Researcher: The surface this binder covers is a largely nonpolar patch on a bacterial sugar phosphate isomerase/epimerase, made up of helix faces, short stretches of strand and the loops between them. The binder is an 81-residue helical minibinder.

The target is: MEILCSYCSAAKRLDEGPLPAIERYRSERLRALWRRGAASGTPLHILSGQFGLLTTASPIPWYDHLLDAREVDAMAARVAQDLRVLGVTAVRYHTASPEEAPDTAPYLAVMRAACAEAGVELTVVELEGDPE

The starting binder is: MKKFNEYLFNEALKMMKEVFKNEKYISEEKLEEVKKLYKEVKEAIKKDIELANKLAKELYILLFKFVMEVMMKQMEERKNQ

Co-folded model of the target and the binder:
Amino acid sequence: MEILCSYCSAAKRLDEGPLPAIERYRSERLRALWRRGAASGTPLHILSGQFGLLTTASPIPWYDHLLDAREVDAMAARVAQDLRVLGVTAVRYHTASPEEAPDTAPYLAVMRAACAEAGVELTVVELEGDPE
Amino acid sequence: MKKFNEYLFNEALKMMKEVFKNEKYISEEKLEEVKKLYKEVKEAIKKDIELANKLAKELYILLFKFVMEVMMKQMEERKNQ
């Protein structure tokens, strides 16, 4: 199975209790990818710095965590397992350039390491427009 | 050894529950399409695991599309109220 993927968002709804991930994150980037995935039959998954690989419907609480470089190895192992149990064979990972958006670099490092570990084909696609 | 991907199928079932919980936002034709494919997966598990896994992936993708349709309409209604 091929999936679309992108990193999560720091901008979140503050609602108490769990929300579907796509509603929790206040991100037009993720909503645009969601629409694109539905049109092409390519499910969108969201890389969370806290929870690993989420579906758009995955219920998540509010949280405040930015993935840092020291966490990359552990998160990559978690995401590799997520990819394996889902039966993912290819990922199209949409990301802002780490040069323009340095906070995205640990997430890209996770995706590269996780796909290598799980034997998953990775295509990195540079986002056009707002990185949020 | 070929095994049925229960994890993927269970993730599809979570989406199926959400679609049917919110069936007012989606056509009866689409609901019947989901039911038909679900039954085909269940039947295939008994005889052909490779086919069952293929159909489970198709069900997952179909439900991803329909969950998106339902949730977008829910969000649109909230904005207008």

How do they meet?

Modeller: Every structure and outcome here is a prediction, with no measurement behind it. The binder's third helix lies along the patch, with Y60 and I61 by target P43, F64 reaching target W34, and M68, M71, M72 and M75 gathered around that same tryptophan. Binder R78 forms a salt bridge with target E23. Near the start of the binder's first helix, N5 and Y7 meet target V85 and L86. Each round is compared with the parent, the best design up to then.

Researcher: What does Y7F do in the opening round?

Modeller: It makes a far poorer predicted binder. Phenylalanine rests against target V85 and L86 just as tyrosine does, and lacks only the hydroxyl. That group has no evident partner on the target, so the contacts leave the loss unexplained.

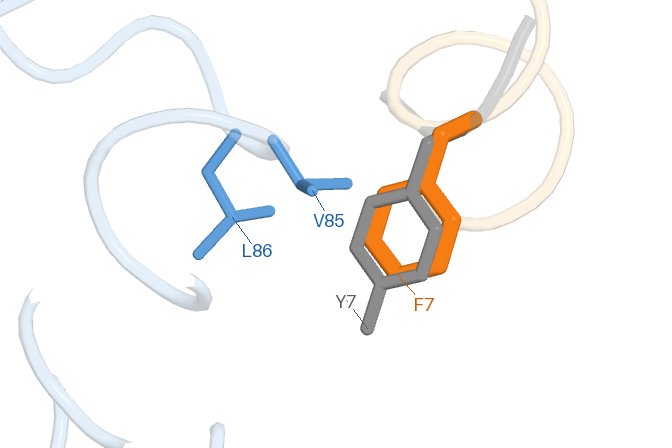
Y7F beside target V85 and L86, with the old side chain gray, the new one orange and target residues blue. Here and below, any dashes link polar atoms that lie close in one sampled model; the text goes by what most predictions agree on, which may be fewer bonds.

Researcher: What about Y60N together with K65R?

Modeller: The pair ranks much worse, and the binder can no longer be placed reliably. In the parent, Y60 lies against target M1, P43 and H45 and hydrogen-bonds to the histidine, while K65 touches target A38. Asparagine may be too short to replace the ring, but this round cannot separate the edits.

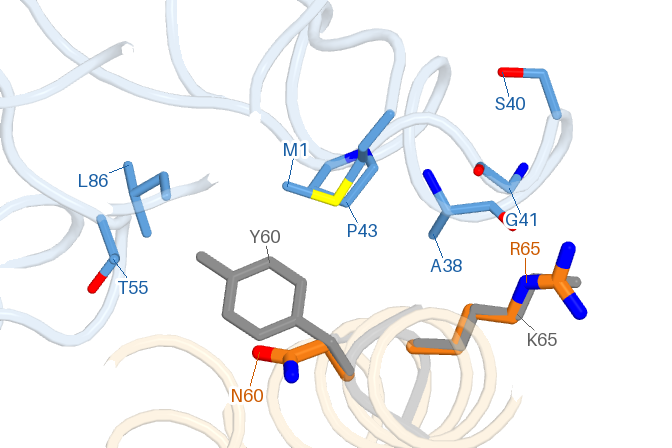
Y60N and K65R overlaid on the parent's pose, near target M1, A38, G41 and P43.

Researcher: And the binder's E23K with K57E?

Modeller: That design is a better predicted binder and becomes the parent. Binder position 23, in a loop, makes no lasting contact with the target either way. K57, on the third helix, only grazes target M1, whereas E57 settles against it. Glutamate may suit the positively charged amino end of the target chain, though neither edit can claim the gain alone.

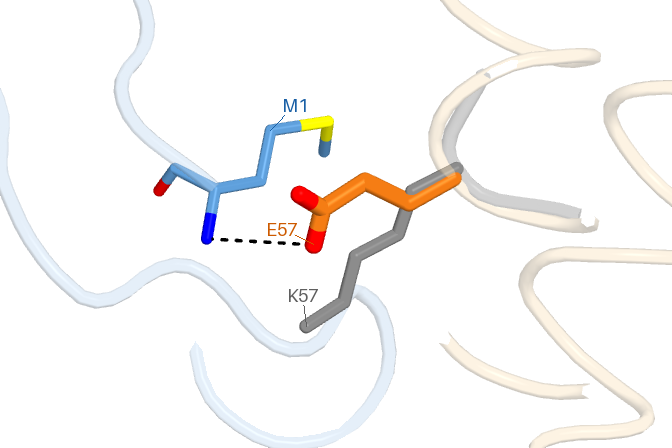
K57E next to target M1.

Researcher: How does E6D fare?

Modeller: It is predicted to impair binding severely. Neither residue holds on to the target, so the contacts offer no reason. Aspartate keeps the charge but is shorter and generally less comfortable in a helix, so it might disturb the segment carrying N5 and Y7.

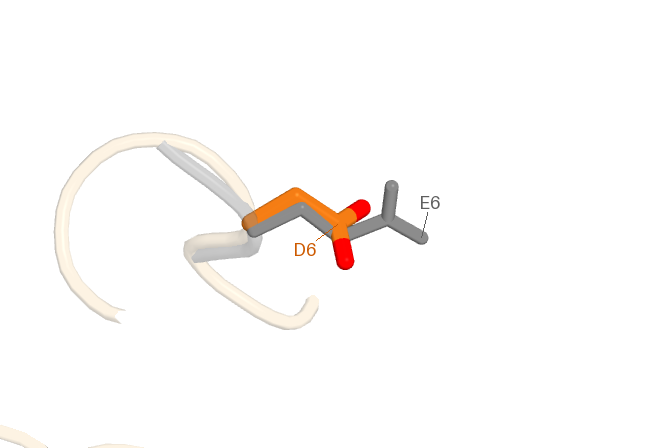
E6D, with the parent overlaid on the new pose and no target residue near enough to draw.

Researcher: Suppose N5I is combined with M75F.

Modeller: The result ranks far worse, and the binder sits differently. N5, in the loop before the first helix, hydrogen-bonds to the backbone of target V85, which an isoleucine side chain cannot do. M75 lies against target E23 and W34. Neither replacement keeps a consistent contact, and either could be behind the shift.

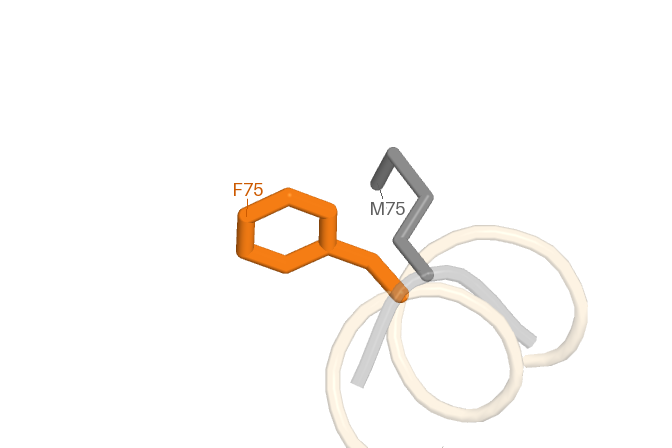
M75F, with the parent overlaid on the new pose and no target residue within drawing range.

Researcher: What happens with Y7W?

Modeller: It is a much poorer predicted binder, with no dependable placement on the target. Tryptophan is still aromatic, but its larger double ring may not fit where tyrosine meets target V85 and L86.

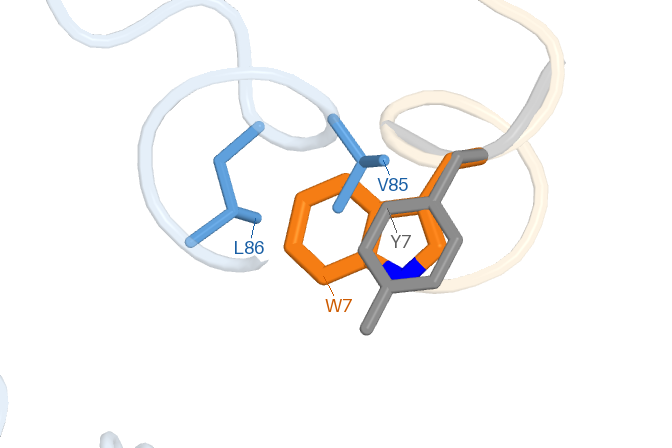
Y7W overlaid on the parent's pose, by target V85 and L86.

Researcher: And Y7R?

Modeller: Arginine is predicted to impair binding greatly, and the pose becomes uncertain. It trades a ring for a flexible, charged chain, which probably makes a poor partner for the nonpolar side chains of target V85 and L86.

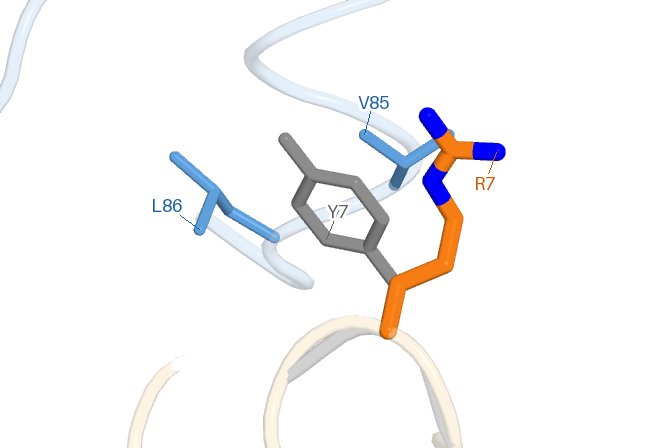
Y7R set into the parent's pose alongside target V85 and L86.

Researcher: What does K65R do by itself?

Modeller: It ranks far worse, leaving the binder without a clear position. The charge is unchanged, so perhaps the broad guanidinium group is awkward where lysine meets target A38. Since this edit suffices for a large loss, the earlier pairing cannot tell us what Y60N costs.

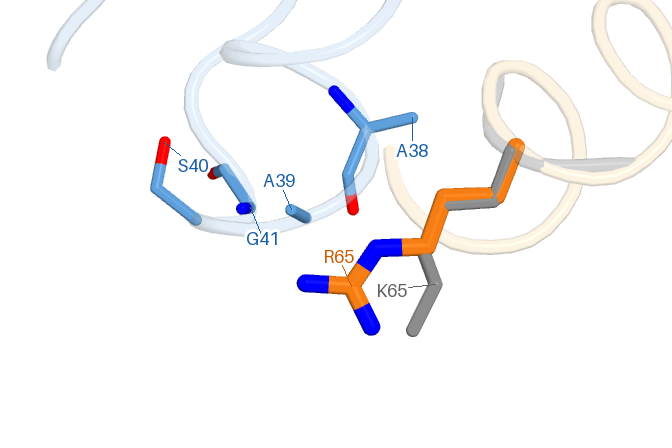
K65R overlaid on the parent's pose, near target A38, A39, S40 and G41.

Researcher: How about Y7Q with M68L?

Modeller: Together they make a far poorer predicted binder, whose placement is unresolved. Glutamine removes the ring from target V85 and L86, and leucine puts a branched side chain where the flexible M68 meets target W34 and A38. Given the other results at position 7, Y7Q could account for this, but the share of each is unknown.

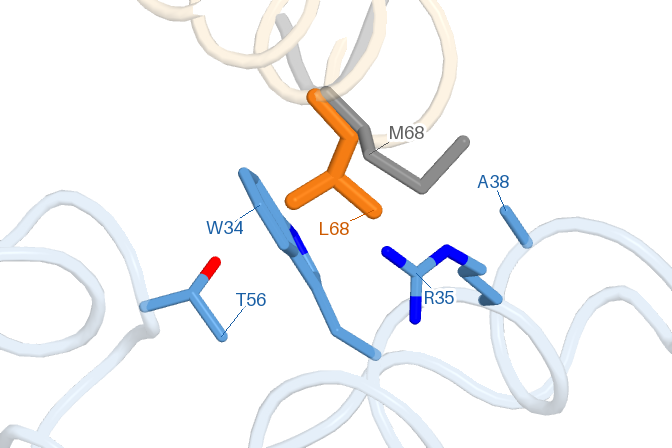
M68L overlaid on the parent's pose, among target W34, R35, A38 and T56.

Researcher: What comes of E18F?

Modeller: It is predicted to improve binding, and it is carried into the parent. Position 18 is on the first helix and has no persistent contact with the target before or after, so the interface does not explain the gain. Phenylalanine might help the binder's own helices fit together, but that is conjecture.

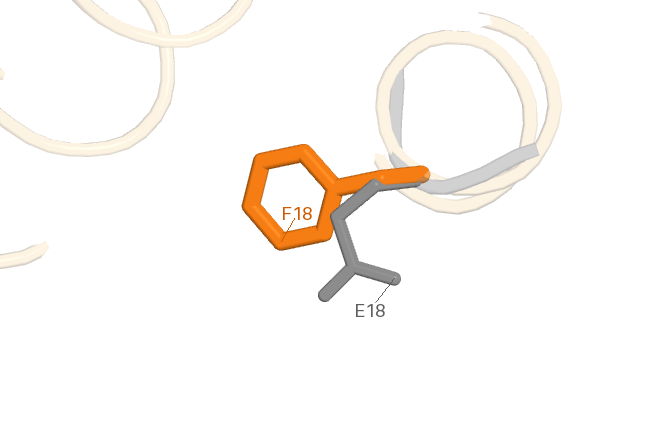
E18F, with no target residue close enough to appear.

Researcher: Where does Y7K land?

Modeller: It ranks much worse, and no trustworthy pose emerges. Like arginine, lysine brings a charge to target V85 and L86. Charge cannot be the whole story, since phenylalanine and tryptophan also lose heavily, so the site seems to favor tyrosine's particular shape and polarity.

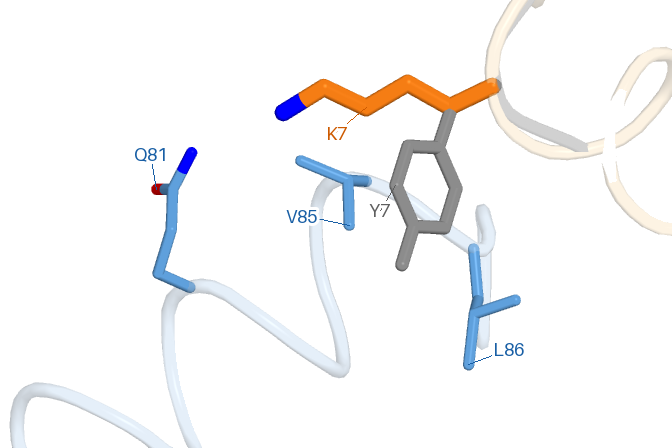
Y7K overlaid on the parent's pose, near target Q81, V85 and L86.

Researcher: What about L8F and F64S in one round?

Modeller: They are predicted to impair binding sharply, and the binder's position is left in doubt. L8, on the first helix, only brushes target M1, V85 and L86. F64 sits mid-interface among target W34, G37, A38, P43 and L44, and a small polar serine would leave much of that hollow empty. That is a plausible cause, though L8F may contribute too.

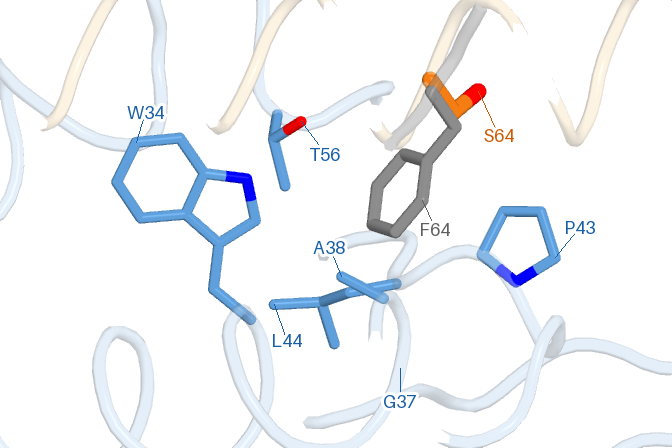
F64S overlaid on the parent's pose, with target W34, G37, A38, P43 and L44 around it.

Researcher: And L8V with E57M?

Modeller: This is a much poorer predicted binder, with no settled way of docking. Valine shortens the side chain at the fringe of target V85 and L86 and is less suited to a helix. Methionine removes the negative charge beside target M1. Either change could matter.

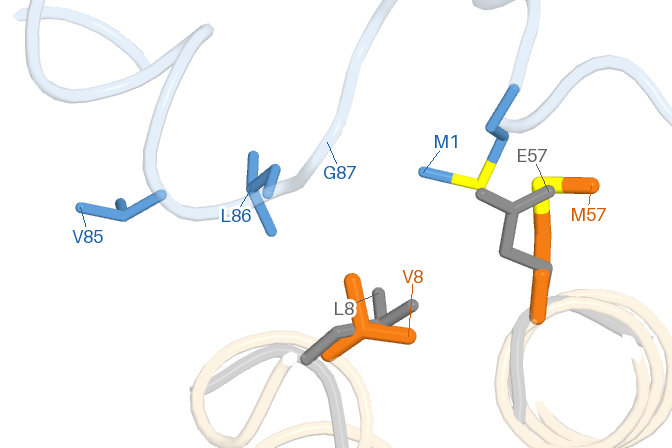
L8V and E57M overlaid on the parent's pose, near target M1, V85, L86 and G87.

Researcher: How does F64V do?

Modeller: It ranks far worse, and the pose cannot be trusted. Valine is nonpolar, but probably too small to span the space from target W34 to P43 and L44 as phenylalanine does. Hydrophobic character alone appears not to be enough here.

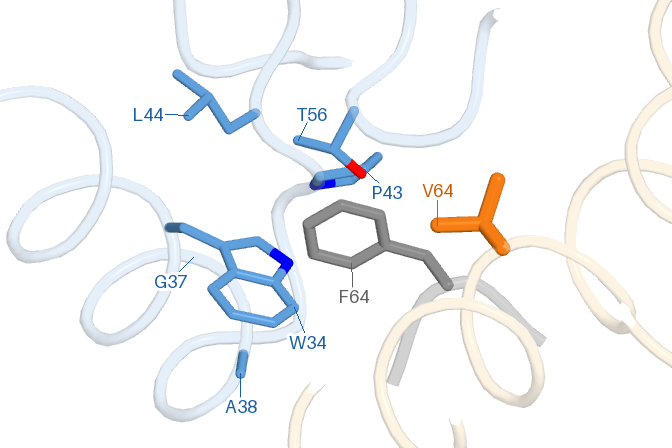
F64V among target W34, G37, A38, P43 and L44.

Researcher: What is the effect of M68R?

Modeller: It is predicted to impair binding heavily, with the binder's placement again uncertain. In the current parent, M68 touches target W34, R35 and A38. Arginine would add bulk and put a positive charge beside target R35, so crowding and repulsion are both possible.

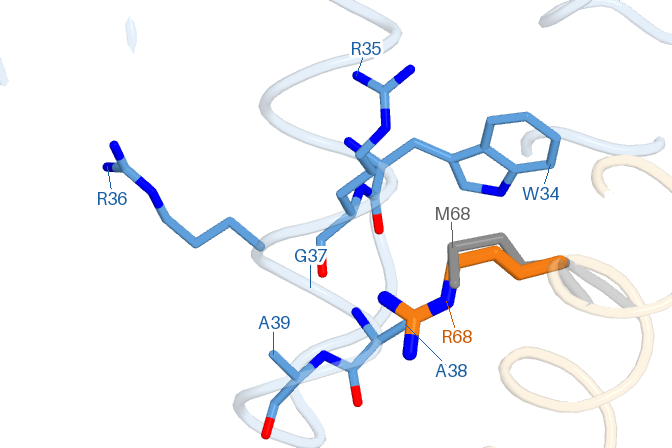
M68R overlaid on the parent's pose, facing target W34, R35 and A38.

Researcher: And L8F alone?

Modeller: It gives a far poorer predicted binder that lacks a convincing pose. Leucine's light contact with target M1, V85 and L86 does not seem to mean there is room for a ring, which might crowd the target or the binder itself. It also means the loss in the earlier pairing cannot be pinned on F64S.

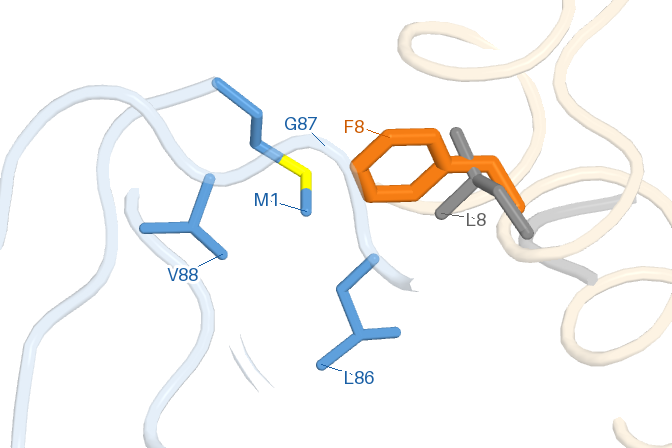
L8F overlaid on the parent's pose, near target M1, L86, G87 and V88.

Researcher: What does N5W bring?

Modeller: It ranks much worse, and the docking is unresolved. The small amide of N5 hydrogen-bonds to the backbone of target V85. Tryptophan can donate a hydrogen bond too, but its bulky ring is unlikely to reproduce that geometry.

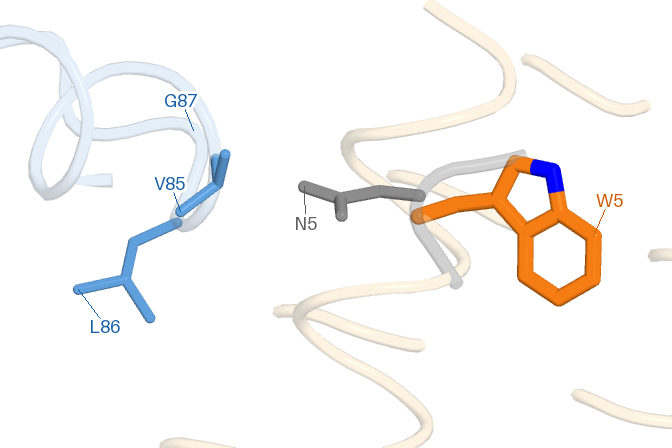
N5W overlaid on the parent's pose, by target V85, L86 and G87.

Researcher: How about N5L with M68L?

Modeller: That combination is predicted to impair binding greatly and yields no reliable pose. Leucine is close to asparagine in size, but its side chain cannot hydrogen-bond to target V85. L68 again changes the shape facing target W34, R35 and A38. Both rounds containing M68L include another edit, so its own effect stays unknown.

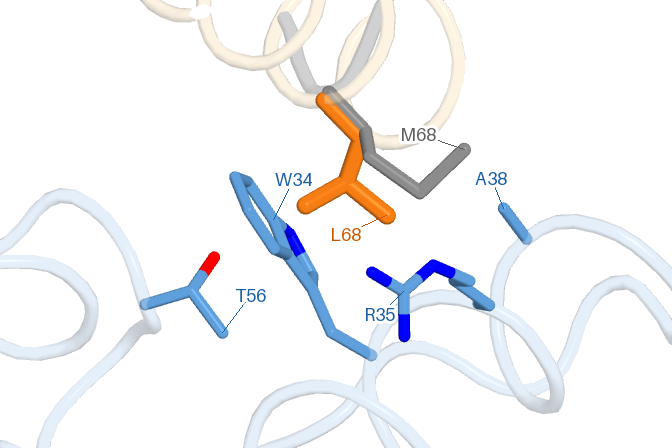
M68L set into the parent's pose next to target W34, R35, A38 and T56.

Researcher: What happens with M68A?

Modeller: It is a better predicted binder and becomes the parent. Alanine keeps the contact with target W34 and gives up those with R35 and A38. Meanwhile binder F64 gains target T42, and binder K65 gains target G41. A smaller side chain may let the third helix settle more snugly, which would also fit the loss with bulky arginine.

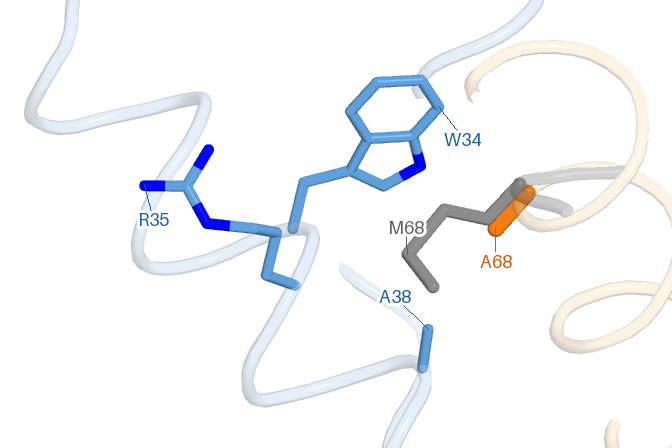
M68A beside target W34, R35 and A38.

Researcher: Which design is best overall?

Modeller: The one carrying binder edits E18F, E23K, K57E and M68A. It ranks far better than the starting design, and its interface is predicted with confidence.

Its sequence is: MKKFNEYLFNEALKMMKFVFKNKKYISEEKLEEVKKLYKEVKEAIKKDIELANKLAEELYILLFKFVAEVMMKQMEERKNQ

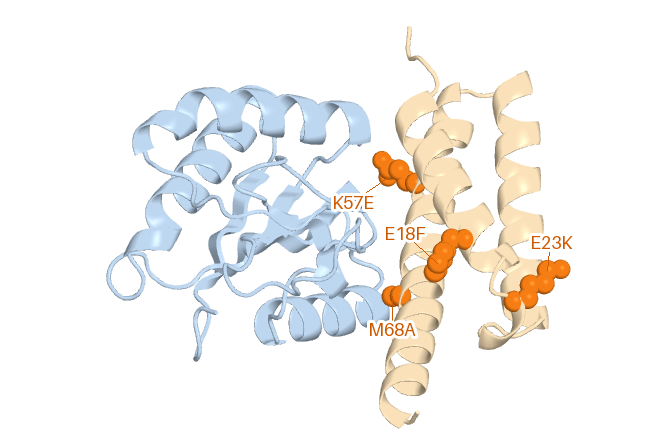
The whole final complex, with the target pale blue, the binder pale orange and side chains that differ from the start as orange spheres.

Researcher: So what does this target want from a binder?

Modeller: The predictions favor a helix laid across target W34, A38 and P43, with a large aromatic side chain at binder position 64 and a small one at 68. Lysine is preferred to arginine at 65. Glutamate at 57 meets target M1, though its benefit appears only alongside E23K. Binder Y60 and I61 cover target P43, with Y60 hydrogen-bonding to H45. Binder M71, M72 and M75 surround target W34, and R78 pairs with target E23. Those last six binder positions are supported by their modelled contacts, since none is edited alone.

At target V85 and L86, the predictions favor asparagine at binder position 5 for the backbone hydrogen bond, tyrosine at 7 and leucine at 8. Away from the target, they prefer glutamate to aspartate at 6 and phenylalanine to glutamate at 18. They argue against bulky rings at 5 and 8, replacing Y7, shrinking F64, and a large positive side chain at 68. Even conservative edits call for caution, since Y7F, E6D and K65R each carry a large predicted cost.